# Designing an antibody Fv against the molybdopterin synthase sulfur carrier subunit

The target, from Pseudidiomarina: MVKVKFFAALRERLNCAELTLDCGPNETLATLRARLVDLHPSWQTELHDKDVLCAKNFSFCGWQDRVSAGDELAFFPPVTGG

The starting Fv, numbered sequentially along each chain: VH: EVQLVQSGAELKKPGESLKISCKASGYSFTSYFIVWVRQMPGEGLEWMGSIFPYNGLIRYSLSFEGRVTFSVDKSTTTAYLQWSSLKVSDSAIYYCARLLVDEDGHFYLDPWGQGTLVTVSS VL: DIVMTQSPSSLSASVGDRVTITCRASQSIDTSLNWYQQKPGKAPKVLIYAADNLESGIPSRFSGSGSGSHFTLTISSLQPEDFATYYCQESGSYDHSTFGQGTKVEIK

The two are predicted to dock like this:
């Protein structure tokens, strides 16, 4: 299981502070994001189409980084105008 | 041990260029933002902006956009702050700091570099 | 931008005194507030993050409290090494933050 948290304006726009998902054996941040949008199609704009920042276990990371069971992921809204 | 070590003091004239450095050690350089903070003589602390070494994402504070440039060299784990043309009003101490995030998404700065004094006088 | 206002701007106190410094935000920042100590000629050092979390290695005489727009830093028994300038910081994002103007704590 992987814990996923959404912070700042992203939490408000998704109306979701956190959730848990099962973790696949070859899960990455990108595949996990795709699965989240599959479960919540209305999240496409905020979570997929925008350049959100991600962290894994309190370290910032990239979309190609691996995700393992027991990890805690955090997503932050994109830089406005940036 | 986590450390940020900054380059030494600079004495410059208006119109000159300058690039100061912040060498990181003891942690994964690409996993944390580096923040630059200005402290003008006798004044408080002023957030200049941040850079994410992983992908080079930069956000300048509005007051500093167009006035300074941030960069990183991942191979030497070094962040840089530079000016193309210094002004007397750039005289200050410049700190770099590592940005941490806690489990509830709160940000704070730890550690700080020792600071680089930049003096610009005609 | 969020304006952070500290009070007092400076204070004089004796060793052993209880010292309270306040920080007010121009809008609610929940608990996204940090406290830093800066001694003359030195870099700032984090004391408290997220309003009330004491950073590792910081003496327990330092404590923080508050949420929303009103925050306090308390030093329960002032020591000689605590004479410094203290800054609060609004900590809302990775791309921008605002510091209070500072509170200088001097020996009486």
């Amino acid at each position: 299981m992987v814990k996923v948290k959404f912070f700042a304006a992203l939490r408000e726009r998704l109306n979701c502070a956190e959730l848990t998902l099962d973790c696949g054996p070859n899960e990455t941040l990108a595949t996990l994001r795709a699965r989240l949008v599959d479960l919540h199609p209305s999240w496409q704009t905020e979570l997929h189409d925008k350049d959100v920042l991600c962290a894994k276990n309190f370290s910032f990371c990239g979309w190609q980084d691996r995700v393992s069971a027991g990890d805690e992921l955090a997503f932050f809204p994109p830089v406005t105008g940036g | 041990e986590v450390q940020l070590v900054q380059s030494g003091a600079e004495l410059k004239k208006p119109g000159e260029s300058l690039k100061i450095s912040c060498k990181a050690s003891g942690y994964s350089f690409t996993s944390y933002f580096i923040v630059w903070v200005r402290q003008m003589p006798g004044e408080g602390l002023e957030w200049m902006g941040s850079i994410f070494p992983y992908n080079g994402l930069i956000r300048y504070s509005l007051s500093f956009e167009g006035r300074v440039t941030f960069s990183v060299d991942k191979s030497t784990t070094t962040a840089y702050l530079q000016w193309s043309s210094l002004k007397v009003s750039d005289s200050a101490i410049y700190y770099c700091a590592r940005l941490l995030v806690d489990e509830d998404g709160h940000f704070y700065l730890d550690p700080w570099g020792q600071g680089t004094l930049v003096t610009v006088s005609s | 931008d969020i304006v952070m206002t500290q009070s007092p701007s400076s204070l004089s106190a004796s060793v052993g005194d209880r010292v309270t410094i306040t920080c007010r935000a121009s809008q609610s920042i929940d608990t996204s507030l940090n406290w830093y100590q800066q001694k003359p000629g030195k870099a700032p050092k984090v004391l408290i993050y997220a309003a009330d979390n004491l950073e590792s290695g910081i003496p327990s005489r330092f404590s923080g409290s508050g949420s929303g727009s009103h925050f306090t830093l308390t030093i329960s028994s002032l020591q000689p090494e605590d004479f410094a300038t203290y800054y609060c910081q609004e900590s809302g994002s990775y791309d921008h933050s605002t510091f209070g103007q500072g509170t200088k704590v001097e020996i009486k």

All structures and binding outcomes here are computed predictions, not measurements.

## The heavy-chain loops and the target's phenylalanines

Is heavy Arg59Gln/Glu103Asp/Gly105Ser likely to strengthen binding? No, it probably weakens it, so the starting design remains the parent, the best design so far. In the parent, heavy Arg59 rests on target Val79, Glu103 hydrogen-bonds through its backbone to target Lys5, and Gly105 grazes target Phe7 and Phe76. The variant cannot be placed reliably, leaving the cause open.

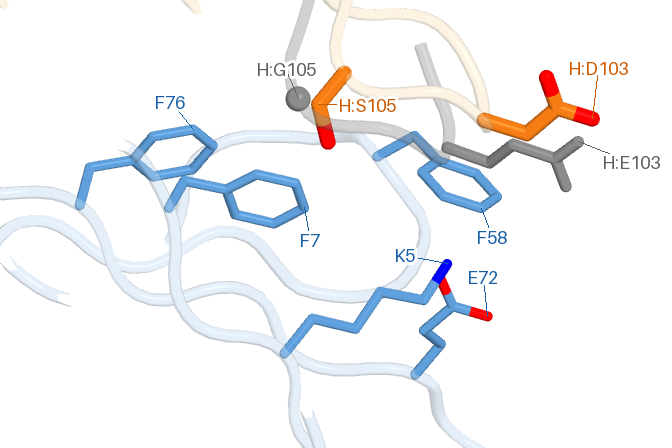
Heavy Glu103Asp/Gly105Ser near target Lys5, Phe7 and Phe58, with old side chains gray, new ones orange and target residues blue. These views use one predicted model apiece and draw its polar contacts as dashes; the text follows the consensus of the predictions, so the two can differ.

Does heavy Arg59Leu/Gly105Leu/Phe107Ala enhance predicted binding? No, it reduces it, again without a trustworthy pose. Heavy Phe107 lies against target Phe60 and Phe76, and alanine would give up that aromatic surface, though this trial cannot separate the three mutations.

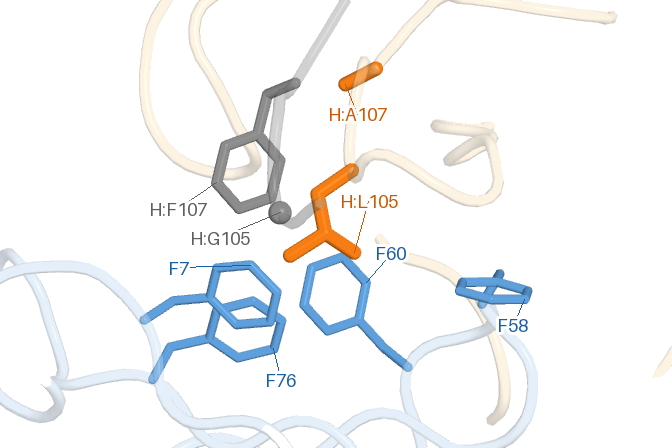
Heavy Gly105Leu/Phe107Ala near target Phe7, Phe60 and Phe76.

Is it true, as a colleague thinks, that heavy Phe33Leu/heavy Val101Met/light Asp95Ser binds more poorly than the parent? No, it is predicted to bind more strongly and becomes the parent. Heavy Met101 keeps valine's contacts with target Phe58, Phe60 and Phe76 and also reaches Ala55; a longer, flexible side chain may fill this hydrophobic patch better. Heavy Leu33 still covers target Leu53 and Phe60, while light Ser95 eases away from target Val79. Heavy Arg59 gains a salt bridge to target Asp51, and the bond to target Lys5 disappears. The mutations share the credit.

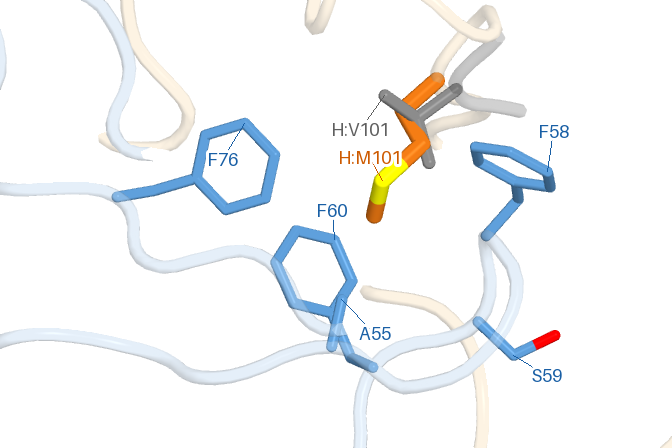
Heavy Val101Met among target Ala55, Phe58, Phe60 and Phe76.

## CDR-H1, CDR-H2 and CDR-L3

If we introduce heavy Ser31Lys/heavy Tyr54Arg/light Ser93Tyr, should we expect improvement? No, expect a decline. Heavy Lys31 keeps its backbone bond to target Phe60 and adds contact with Ser59. Heavy Arg54 replaces tyrosine's hydrogen bond to target Asp65 with a salt bridge but leaves Gly62. Light Tyr93 reaches target Ala8 but lacks serine's bond to the Val79 backbone, and light Tyr94 loses one to target Asp51. These lost bonds may contribute.

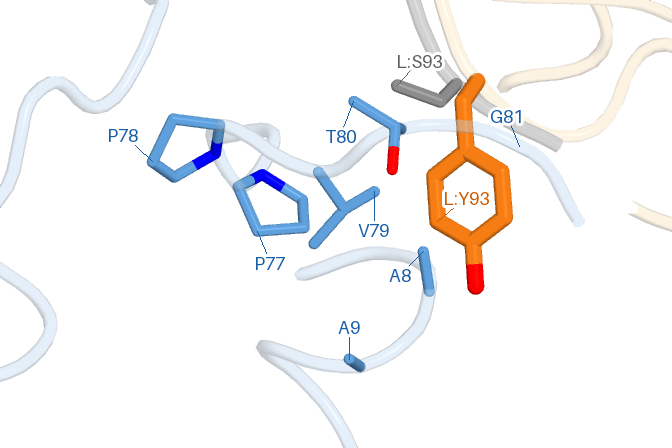
Light Ser93Tyr near target Ala8, Pro77 and Val79.

Is heavy Leu33Phe/heavy Phe52Tyr/light Ser93Tyr likely to strengthen binding? Yes, the predicted gain is large, and this becomes the parent. Light Tyr93 now spreads across target Ala8, Phe76, Pro77 and Val79, and both it and light Tyr94 hydrogen-bond to the Pro77 backbone. Heavy Tyr52 stays on target Leu53 and Phe60 while bonding to the Cys61 backbone, and the restored heavy Phe33 keeps leucine's partners. The bond to target Lys5 returns, though polar links to Ser59, Asp65 and the Asp51 side chain go. Tyrosine plausibly suits surfaces that mix hydrophobic side chains with exposed backbone, but no mutation is isolated.

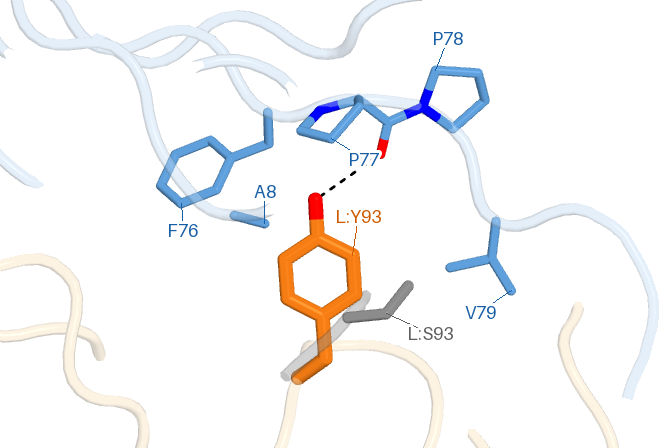
Light Ser93Tyr against target Ala8, Phe76, Pro77 and Val79.

Does heavy Tyr32Arg/Tyr54Trp/Arg59Tyr enhance modelled binding? No, it reduces it. Heavy Arg32 adds hydrogen bonds to target Ser59 and the Phe58 backbone, and heavy Trp54 meets only target Gly62, as tyrosine did. Heavy Tyr59 trades a bond to the target's Val79 backbone for packing, and heavy Leu57 leaves target Leu53. The new bonds apparently fail to offset the losses.

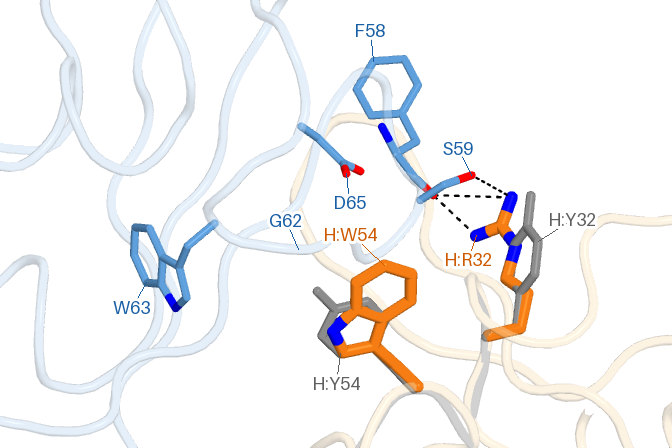
Heavy Tyr32Arg/Tyr54Trp near target Phe58, Ser59 and Gly62.

Is our colleague right that heavy Asp102Asn/light Tyr93Asn/light Tyr94Asn binds more poorly than the parent? Yes, predicted binding falls sharply, and no dependable pose emerges. Heavy Asp102 only brushes target Phe58, so the likelier cause is replacing both light-chain rings, which cover target Leu53, Phe76 and Val79, with small polar groups.

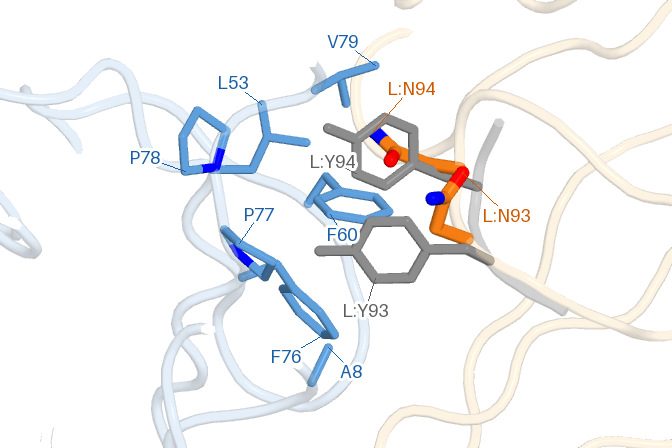
Light Tyr93Asn/Tyr94Asn near target Leu53, Phe76, Pro77 and Val79.

Should we expect heavy Tyr52Trp/Tyr54Trp/Arg59Val to improve the binder? No, expect a steep decline. Heavy Trp52 still contacts target Leu53, Phe60 and Cys61, and heavy Trp54 stays on target Gly62. However, heavy positions 52 and 59 lose their bonds to the target backbone at Cys61 and Val79, suggesting that packing is a poor substitute here.

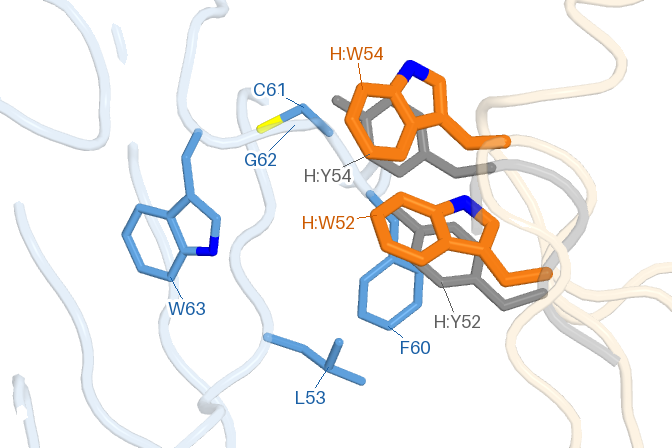
Heavy Tyr52Trp/Tyr54Trp near target Leu53, Phe60, Cys61 and Gly62.

Is heavy Ser31Lys/heavy His106Tyr/light Tyr94Phe likely to strengthen binding? No, it probably weakens it greatly, and the model finds no convincing pose. Heavy His106 has no stable target contact in the parent. Light Phe94 lacks the hydroxyl that may support tyrosine's bonds to target Pro77 and Val79, but Ser31Lys, seen in an earlier losing trial, is also a suspect.

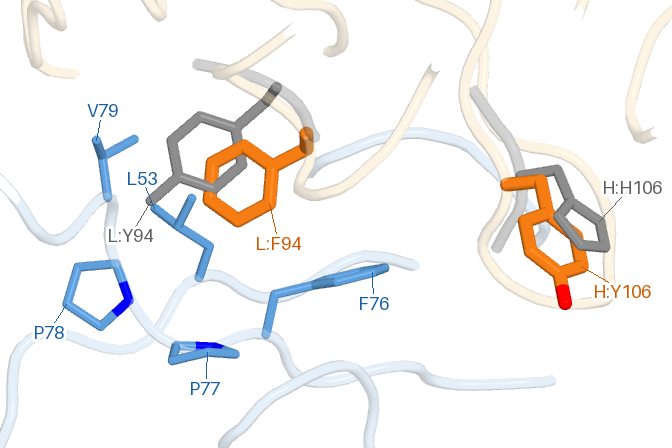
Light Tyr94Phe and heavy His106Tyr near target Leu53, Pro77 and Val79.

## Around target Phe58, Ser59 and Phe60

Does heavy Ser31Lys alone enhance predicted binding? No, it reduces it greatly. The backbone bond to target Phe60 survives and lysine adds contact with target Ser59, so the contacts do not explain the drop. This mutation could nevertheless account for both earlier losses that included it.

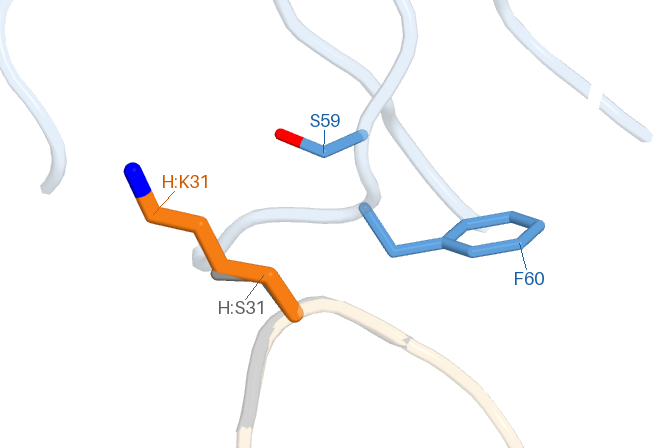
Heavy Ser31Lys beside target Ser59 and Phe60.

Is it true that heavy Met101Tyr/Asp102Met/Glu103Ile binds more poorly than the parent? Yes, it is predicted to be far weaker, with no reliable placement. A rigid ring may fit less readily than heavy Met101 among target Phe58, Phe60 and Phe76, but removing two acidic residues from CDR-H3 could also matter.

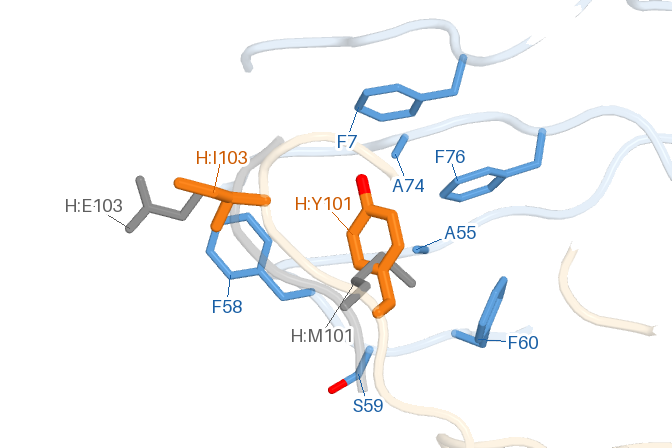
Heavy Met101Tyr/Glu103Ile near target Phe58, Phe60 and Phe76.

If we introduce heavy Phe33Leu/heavy Glu103Trp/light Tyr94Lys, should we expect improvement? No, expect a large decline. Heavy Leu33 keeps its partners, while heavy Trp103 packs broadly around target Lys5, Phe7 and Phe58 and bonds to Glu72. Light Lys94 abandons target Leu53, Pro77 and Val79 for a salt bridge with Glu12. The pose shifts, pulling heavy Met101 off target Phe58 and light Tyr93 off target Phe76. The new contacts seem to come at the central patch's expense.

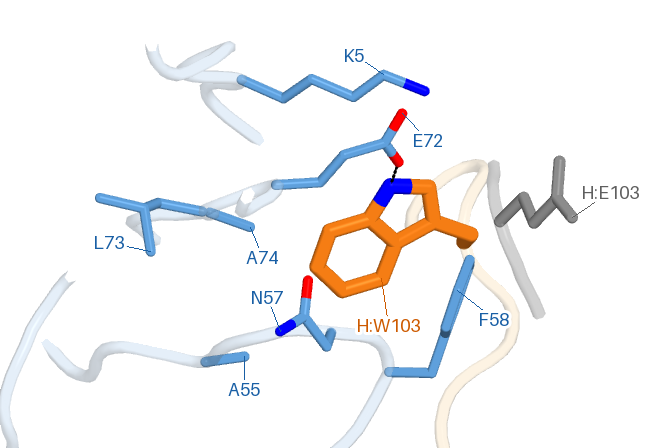
Heavy Glu103Trp near target Lys5, Phe58 and Glu72.

Is heavy Tyr32Trp likely to strengthen binding? No, it probably weakens it substantially. The larger ring adds target Phe58 to its existing contact with Ser59, but heavy Met101 loses target Phe60. Extra bulk at the rim may disturb the packing next door.

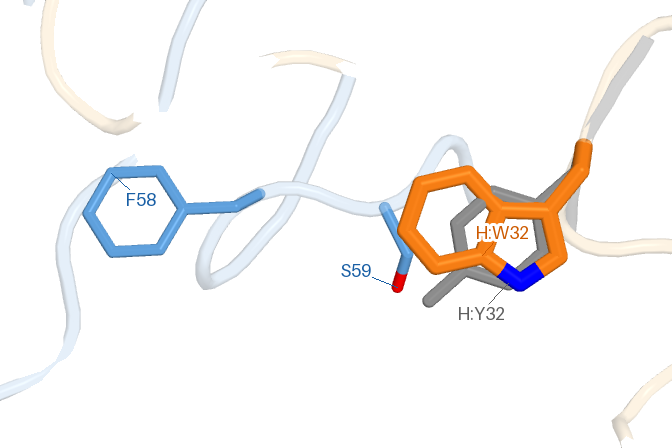
Heavy Tyr32Trp beside target Phe58 and Ser59.

Does heavy Ser31Arg/heavy Leu109Phe/light Tyr93Arg enhance computed binding? No, it reduces it sharply. Heavy Arg31 keeps the backbone bond and forms a salt bridge with target Asp65, but approaches the like-charged target Lys56. Light Arg93 holds none of tyrosine's contacts, and heavy position 109 has no lasting contact before or after. Both arginines are plausible liabilities.

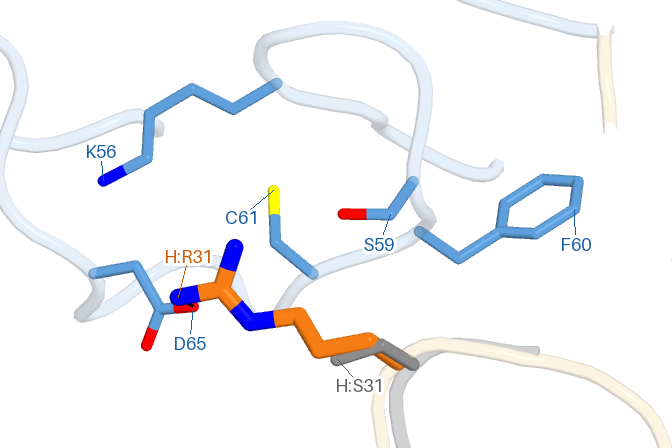
Heavy Ser31Arg near target Lys56, Phe60 and Asp65.

## The rims at target Val79 and Gly62

Is our colleague right that light Ser95Thr binds more poorly than the parent? Yes, predicted binding is weaker. Serine sits against target Val79, whereas threonine only skims target Pro78. Its added methyl branch may prevent the same close approach.

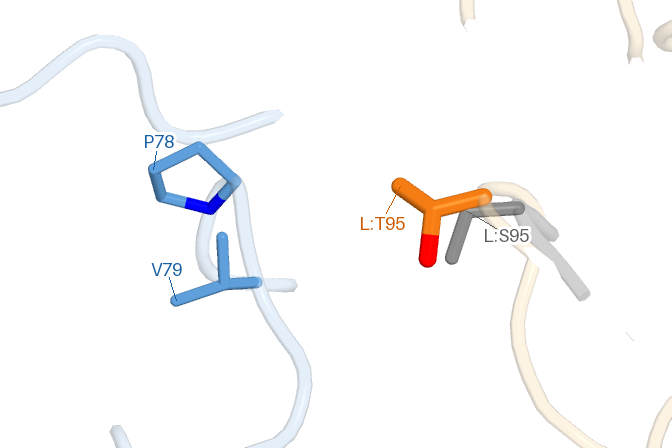
Light Ser95Thr beside target Pro78 and Val79.

Should we expect light Tyr94Leu to improve the binder? No, expect a large decline. Leucine retains target Val79 but loses Leu53 and the bonds to the Pro77 and Val79 backbone. Heavy Leu57 also moves from target Leu53 to Val79, and light Tyr93 leaves target Ala8. Hydrophobicity alone seems insufficient without tyrosine's reach and hydrogen bonding.

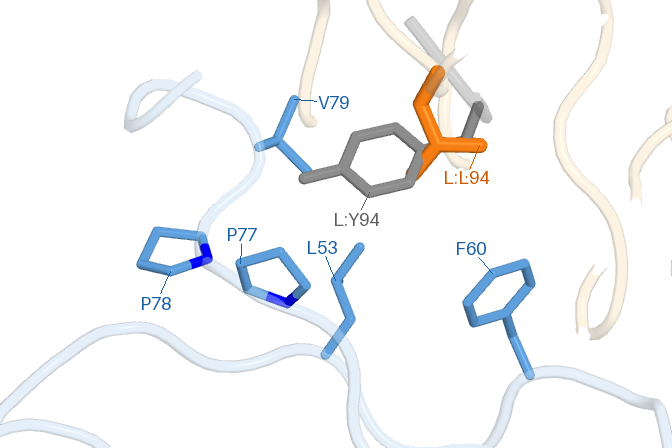
Light Tyr94Leu near target Leu53, Pro77 and Val79.

Is heavy Tyr54Arg alone likely to strengthen binding? Yes, likely, and it is carried forward. Where tyrosine merely rests on target Gly62, arginine lies along Cys61 and Gly62 and hydrogen-bonds to the Phe60 backbone. A flexible donor appears to suit this exposed backbone. Its earlier losing trial used a different parent and included Ser31Lys.

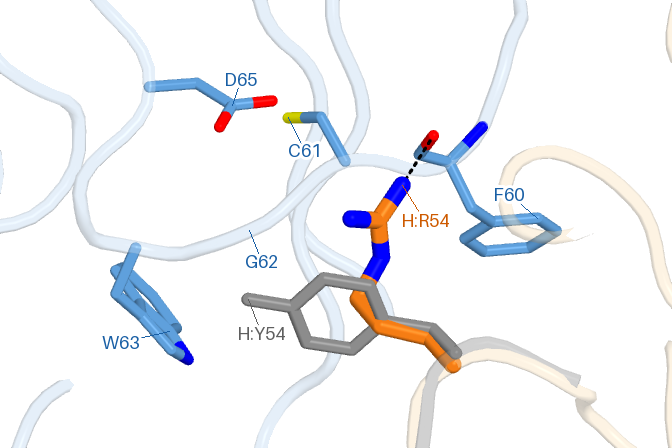
Heavy Tyr54Arg beside target Phe60, Cys61 and Gly62.

## What this target wants

The best design carries heavy Phe52Tyr/Tyr54Arg/Val101Met and light Ser93Tyr/Asp95Ser, and is predicted to bind far better than the start.

Its sequence: VH: EVQLVQSGAELKKPGESLKISCKASGYSFTSYFIVWVRQMPGEGLEWMGSIYPRNGLIRYSLSFEGRVTFSVDKSTTTAYLQWSSLKVSDSAIYYCARLLMDEDGHFYLDPWGQGTLVTVSS VL: DIVMTQSPSSLSASVGDRVTITCRASQSIDTSLNWYQQKPGKAPKVLIYAADNLESGIPSRFSGSGSGSHFTLTISSLQPEDFATYYCQESGYYSHSTFGQGTKVEIK

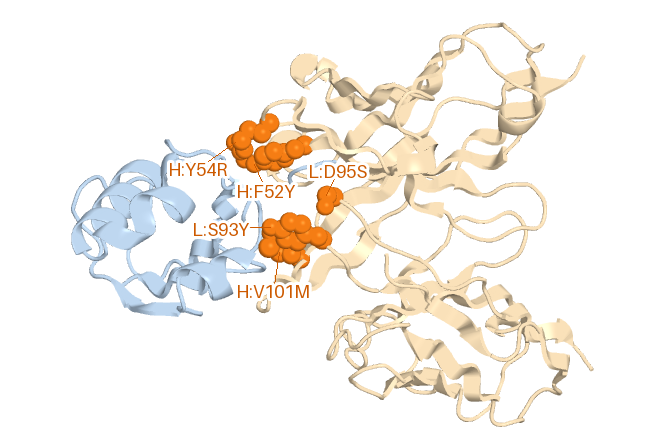
The final complex, with the target pale blue, the binder pale orange and side chains that differ from the start as orange spheres.

The predictions favor hydrophobic cover for target Leu53, Phe58, Phe60 and Phe76, supplied by heavy Phe33, Tyr52, Leu57, Phe107 and the flexible Met101. Around target Pro77 and Val79, they favor tyrosines at light 93 and 94, which both pack and bond to backbone, beside a small serine at light 95. Heavy Ser31 and Arg54 bond to the target's Phe60 backbone, and heavy Glu103 holds target Lys5. Support is firmest for heavy 31, 32 and 54 and light 94 and 95, where single mutations were tested.

The predictions argue against long basic residues at heavy 31, tryptophan at heavy 32, threonine at light 95 and replacing either light-chain tyrosine. They also discourage adding peripheral contacts that loosen the central packing.